Scientist: The target is cytochrome c from Cystobacterineae, possibly a single domain of it: MTTRWSLLFPLLLCAPAAAFADDTAALWDKSCKGCHGADGRAQTRMGKKESIPDMSRASWQKAESDAELRGVIANGSSDNPKMKAYKDKLTPEQIDALVGYIRTFKAK

The starting minibinder is: SELDEIEAIVREAARRVREAPDKANDIFWEALIEIMNILDEDEELYARTYELFRREFGDSEITDKARYYLLN

Predicted complex (target, then binder):
Amino acid sequence: MTTRWSLLFPLLLCAPAAAFADDTAALWDKSCKGCHGADGRAQTRMGKKESIPDMSRASWQKAESDAELRGVIANGSSDNPKMKAYKDKLTPEQIDALVGYIRTFKAK
Amino acid sequence: SELDEIEAIVREAARRVREAPDKANDIFWEALIEIMNILDEDEELYARTYELFRREFGDSEITDKARYYLLN
Repeated sequence: MTTRWSLLFPLLLCAPAAAFADDTAALWDKSCKGCHGADGRAQTRMGKKESIPDMSRASWQKAESDAELRGVIANGSSDNPKMKAYKDKLTPEQIDALVGYIRTFKAK
Repeated sequence: SELDEIEAIVREAARRVREAPDKANDIFWEALIEIMNILDEDEELYARTYELFRREFGDSEITDKARYYLLN
């Protein structure tokens, strides 16, 4: 077989990332920002009083796997019962989107 | 308004606590999370929110918790 078929490229589906980010940012704003802050740094009254971690720290981002974040959002935190479960309020797709949104807080 | 929305949340929390006093801590925490997602850095709005808790819950453990989170 020759390389002459290399001109056949599948169509790349490109979902508009900005539209997903806008929807997820609104979800964060409605459900999460009061404690975690709009930027995930927890520079909020709740963040200070409850010692909520700064999500922008590279060490935090590395220590927390996607599976752990999904679990905490869905089922709450056994370590901090004030972080309530969201599985009855959010779809699994919305929870996955929030995990991805949390990754955008990482300081560069 | 934001204050009207917060007042509705506090009044509903008070109704739920009267119906299920054994769930008072959970009901308070749910209400506080909703309120904190509405609140900005306006100290006047925090103080007025605290007064709503005082109005609905009187001198109570719930009002003491509200003081801790809403006032400096």

Every structure and binding outcome here comes from computation, not measurement.

What happens with W to Q at position 29, in the binder's second helix?

Colleague: That is expected to reduce affinity sharply. W29 lies against the target's M46, K82 and K84 and hydrogen bonds to the K82 backbone. With glutamine, the model finds no convincing complex. Glutamine can donate a hydrogen bond, but probably cannot replace a broad ring resting on methionine and the hydrocarbon stems of lysines.

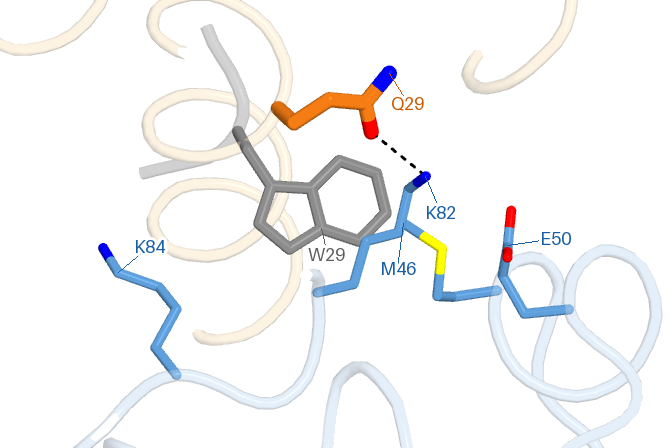
W to Q at position 29 near target M46, E50, K82 and K84, with the old side chain gray, the new one orange and target residues blue. Dashes in these pictures mark polar contacts in a single prediction; the text follows the consensus of the predictions, so the two can differ.

Scientist: And N to L at position 37, further along that helix?

Colleague: The calculation strongly disfavors it. N37 hydrogen bonds to the target backbone at K30, S31, K33 and G34. Leucine is similar in size but has no polar group to offer, which may be why no reliable binding arrangement emerges.

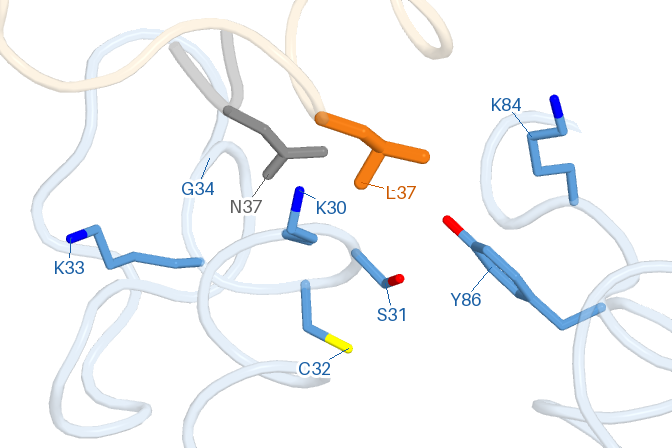
N to L at position 37, with target K30 through G34, K84 and Y86.

Scientist: What about Y to L at position 68, in the fourth helix?

Colleague: That candidate is less likely to bind, by the model. Y68 rests against the target's K49 and also makes a backbone hydrogen bond with it. The leucine version cannot be placed with confidence, perhaps because a flat ring supports the lysine better.

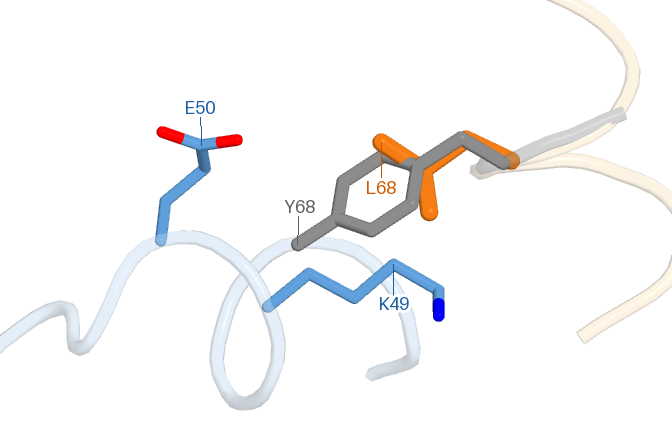
Y to L at position 68, beside target K49 and E50.

Scientist: Suppose it is Y to I at position 68 instead.

Colleague: Isoleucine is also predicted to destabilize the complex, and its placement is again uncertain. Hydrophobicity alone seems insufficient beside the target's K49. The starting sequence remains the working design.

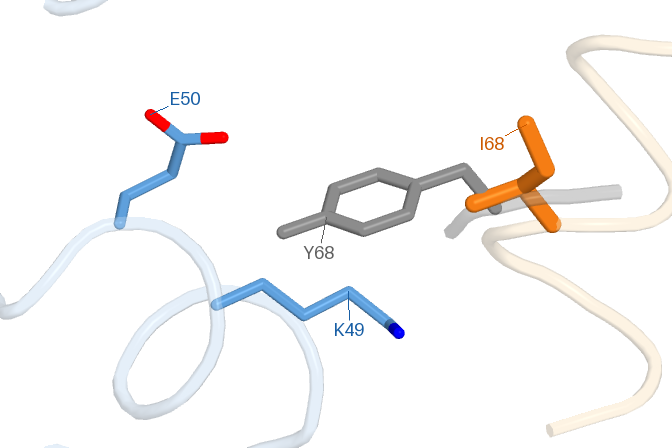
Y to I at position 68, beside target K49 and E50.

Scientist: How does W to V at position 29 fare together with Y to L at position 69?

Colleague: The pair is heavily disfavored by the calculation, with no dependable bound structure. Y69, in the fourth helix, contacts the target's M46, K49 and E50 and hydrogen bonds to E50 and K82. Both mutations remove a ring and its polar group around the target's M46, so I cannot divide the blame.

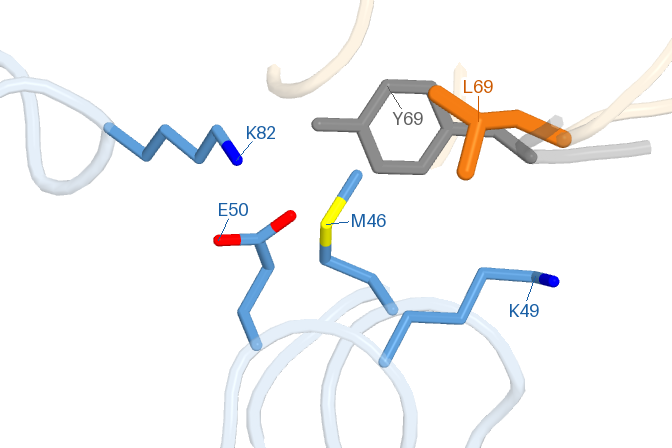
Y to L at position 69, with target M46, K49, E50 and K82.

Scientist: Take I to V at position 33, in the second helix, with Y to Q at position 69.

Colleague: Binding becomes much less likely, by the model, which settles on no clear arrangement. The binder's I33 only grazes the target's K82, K84 and Y86, whereas Y69 is closely engaged. I suspect the missing ring, though the mutations are not separated.

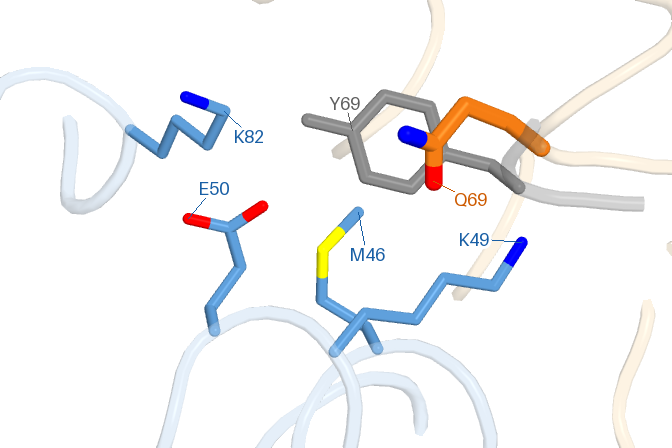
Y to Q at position 69, with target M46, K49, E50 and K82.

Scientist: What does Y to M at position 46 do, in the binder's third helix?

Colleague: It is expected to enhance affinity, and becomes the working design. Methionine leans on the target's R45, as tyrosine does. The gains lie elsewhere: the binder's E41 now touches target T44 and hydrogen bonds to the R45 backbone, and Y69 adds a backbone hydrogen bond with R45. A slimmer, flexible side chain may let its neighbors settle closer.

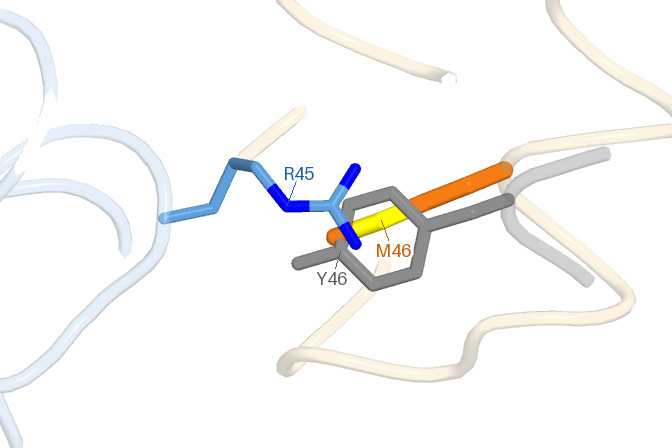
Y to M at binder position 46, next to target R45.

Scientist: Building on that, what about L to F at position 71, in the binder's tail?

Colleague: It is predicted to destabilize the complex severely. L71 only brushes the target's R45, yet phenylalanine leaves no trustworthy bound structure. So light a contact does not explain the size of the effect.

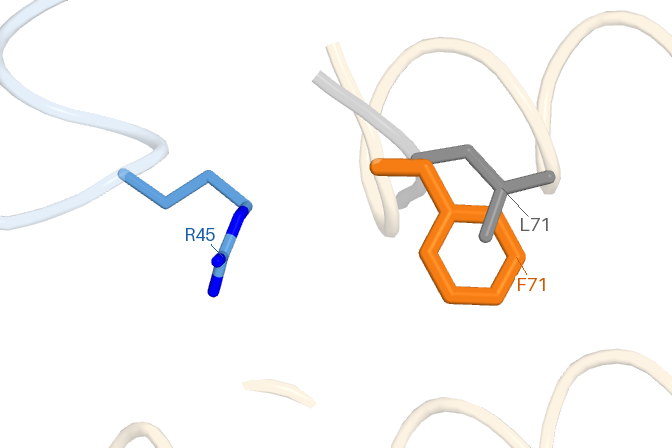
L to F at position 71, near target R45.

Scientist: Consider Y to N at position 68 with Y to D at position 69.

Colleague: Affinity is expected to fall steeply, and the model cannot place the binder reliably. Short polar side chains replace the rings covering the target's M46, K49 and E50. Aspartate might also be repelled by E50, although its own share is unknown.

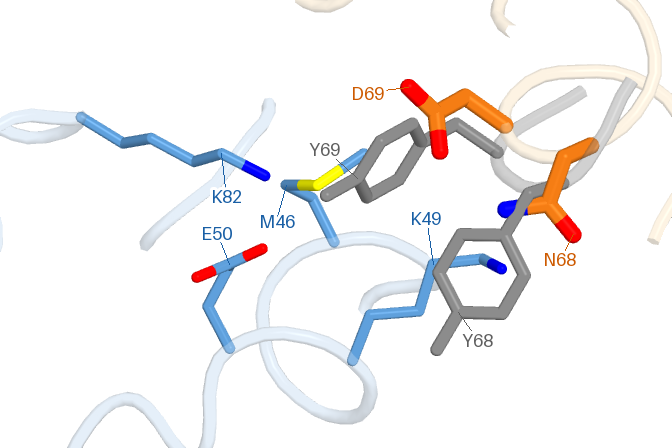
Y to N at position 68 and Y to D at position 69, with target M46, K49, E50 and K82.

Scientist: And L to M at position 32, in the second helix?

Colleague: The calculation disfavors it. L32 sits against the target's M46, while the new methionine keeps no consistent contact. Both are hydrophobic, so leucine's branched, less flexible shape may simply fit better.

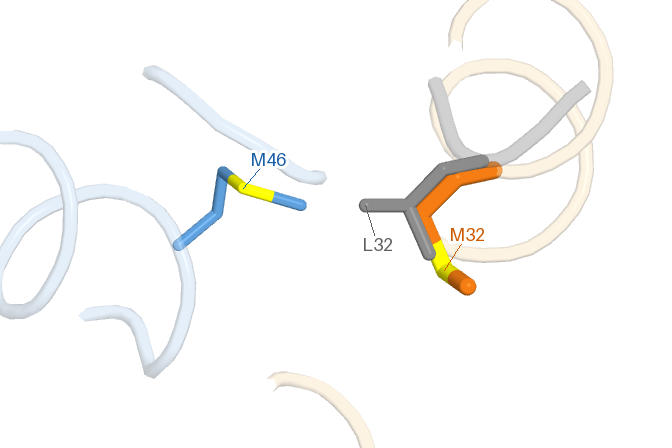
L to M at position 32, with target M46.

Scientist: What comes of E to W at position 30, also in that helix?

Colleague: This candidate is more likely to bind, by the model, and is the new working design, retaining methionine at 46. Glutamate hardly reaches the target's K84, but tryptophan spreads across K84, A85, Y86 and K89. Nearby lysines might suggest an acidic partner, yet covering their stems and the rest of this loop appears more useful.

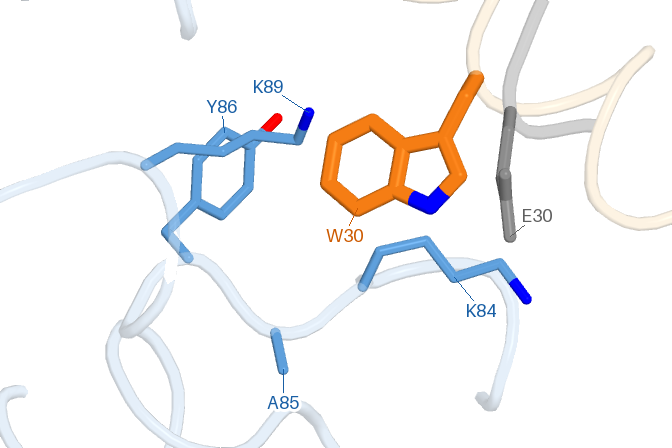
E to W at position 30, with target K84, A85, Y86 and K89.

Scientist: How about W to F at position 29, which keeps an aromatic ring?

Colleague: A large drop in affinity is expected. W29 spans the target's M46, E50, K82 and K84, while phenylalanine holds only K82 and cannot hydrogen bond to its backbone. The binder's Y69 loses its hydrogen bond to K82 as well. The site seems to need tryptophan's size, its ring NH, or both.

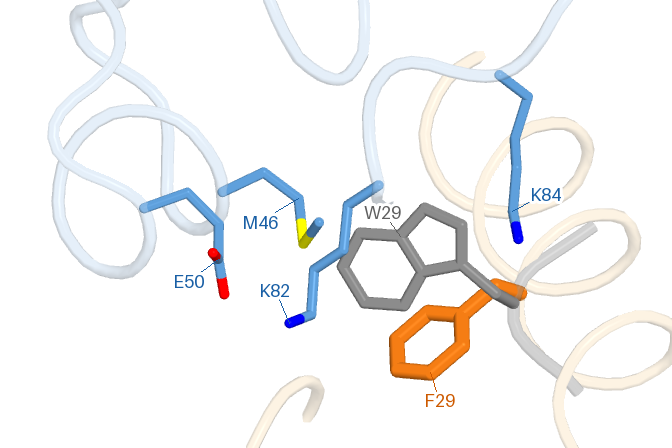
W to F at position 29, with target M46, E50, K82 and K84.

Scientist: What about E to D at position 7, in the first helix?

Colleague: Predicted affinity is essentially unchanged. Neither residue has a lasting contact with the target, and the charge is the same. The working design keeps glutamate.

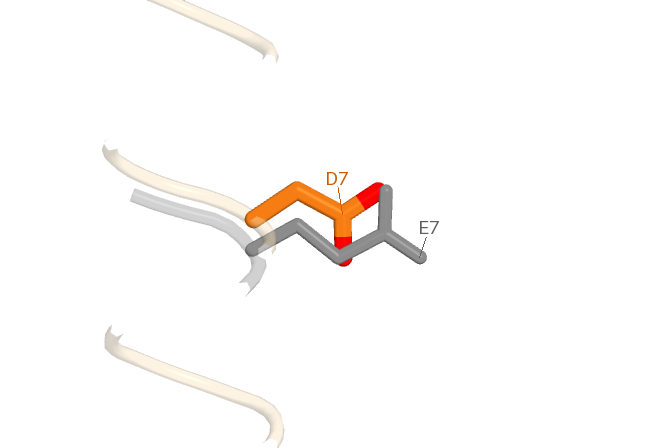
E to D at position 7, with no target residue close enough to be drawn.

Scientist: And E to S at position 43, in the third helix?

Colleague: That is predicted to destabilize the complex. E43 forms a salt bridge with the target's R45. Serine, short and uncharged, makes no stable contact, so the lost charge pairing is the likely cause.

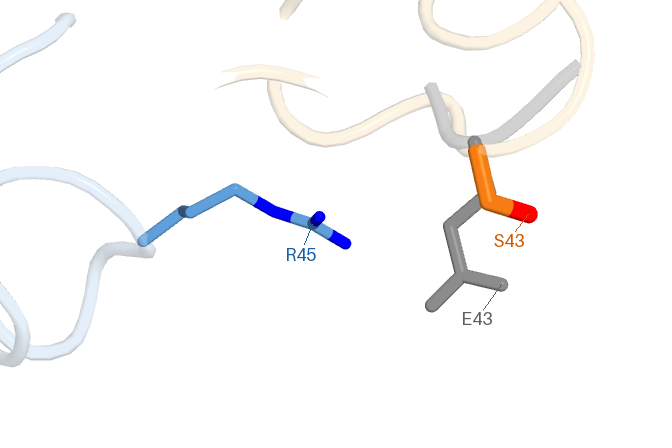
E to S at position 43, with target R45.

Scientist: Suppose we combine L to Q at position 45, in the third helix, with N to A at position 72, the binder's end.

Colleague: The calculation favors the pair, and both join the working design. Neither residue at binder position 45 engages the target consistently. N72 skims the target's R45 and K49, and alanine skims only R45. These contacts do not explain the gain, and neither mutation can be credited alone.

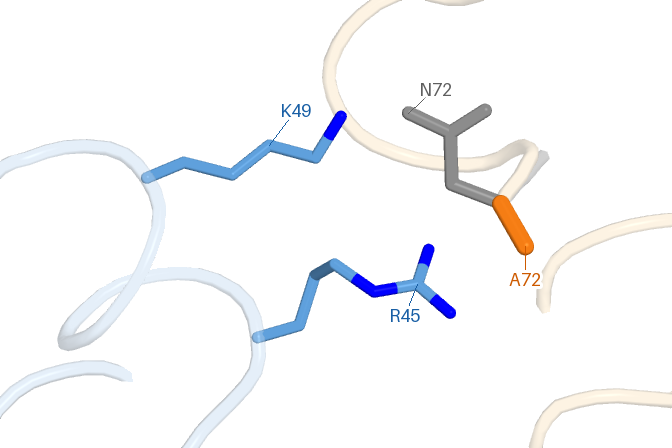
N to A at position 72, near target R45 and K49.

Scientist: What happens with Y to H at position 68 plus Y to Q at position 69?

Colleague: That candidate is far less likely to bind, by the model. Histidine keeps the backbone hydrogen bond with the target's K49 but loses the packing, and glutamine makes only glancing contacts. The binder's L32 and M36 let go of target M46, and W29 leaves E50. New contacts from binder I33 to target K84 and binder E41 to target R45 apparently cannot compensate. The tyrosines may help seat the second helix too.

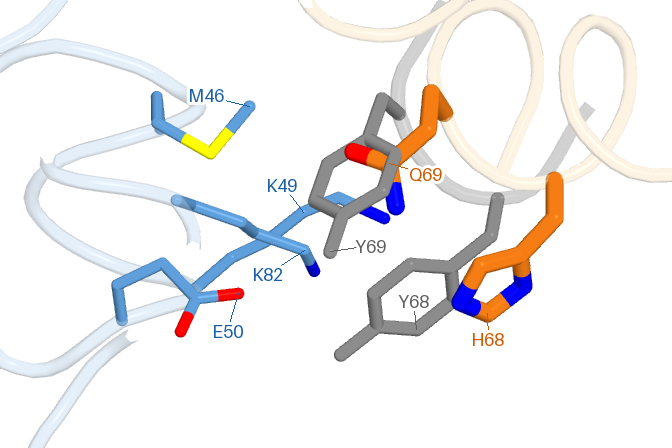
Y to H at position 68 and Y to Q at position 69, with target M46, K49, E50 and K82.

Scientist: And L to M at position 32 alongside E to D at position 43?

Colleague: Together they are expected to reduce affinity greatly. Here methionine does contact the target's M46, and aspartate keeps the salt bridge to target R45. However, R45 loses its packing with the binder's M36 and its backbone hydrogen bond with Y69. The shorter acid might shift the arginine, but methionine at 32 is already disfavored alone in an earlier design, so either could contribute.

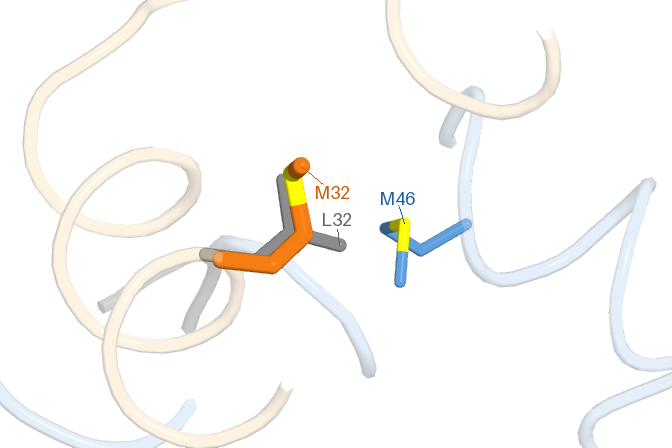
L to M at position 32, beside target M46.

Scientist: What about E to D at position 43 with Y to V at position 69?

Colleague: The calculation strongly disfavors that, so neither is kept. The salt bridge survives, but valine scarcely reaches the target's R45, M46 and K49, and tyrosine's hydrogen bonds disappear. The binder's W29, L32 and M36 lose contact with target E50, M46 and R45, respectively. Binder M36 picks up target C35, E41 pairs with R45, and Y68 hydrogen bonds to E50, which suggests a shifted, poorer fit. Again, the individual effects are unresolved.

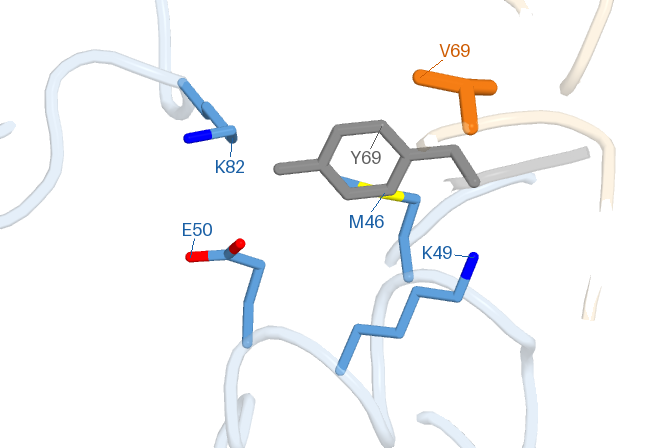
Y to V at position 69, with target M46, K49, E50 and K82.

Scientist: Which design comes out best overall?

Colleague: The one carrying E to W at position 30, L to Q at position 45, Y to M at position 46 and N to A at position 72. It is predicted to bind far better than the start, with a confidently modelled interface: SELDEIEAIVREAARRVREAPDKANDIFWWALIEIMNILDEDEEQMARTYELFRREFGDSEITDKARYYLLA

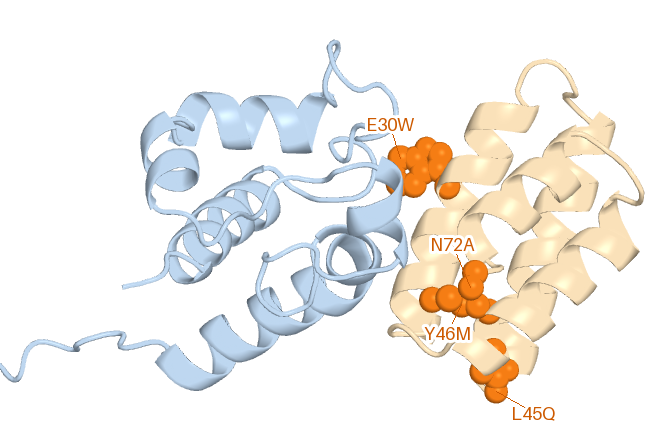
The whole final complex, with the target pale blue, the binder pale orange and side chains that differ from the start as orange spheres.

Scientist: So what does this target want from a binder?

Colleague: The predictions favor a hydrophobic cluster around the target's M46, supplied by the binder's W29, L32, M36 and Y69. They favor broad rings against the target's lysines: W29 on K82 and K84, W30 along the loop from K84 to K89, and Y68 on K49. Every candidate replacing Y69 is strongly disfavored, though each carries another mutation too.

Around that cluster, they favor asparagine at binder position 37 for hydrogen bonds to the target backbone, and glutamate at 43 with methionine at 46 against the target's R45. The binder's D26 and D40 add salt bridges to target K84 and K33, though neither is varied here.

The calculations argue against shrinking the rings at binder positions 29, 68 and 69, putting leucine at 37, or removing the charge at 43. Even methionine at 32 and phenylalanine at 71 are disfavored, so matching a residue's general character does not ensure a good predicted fit.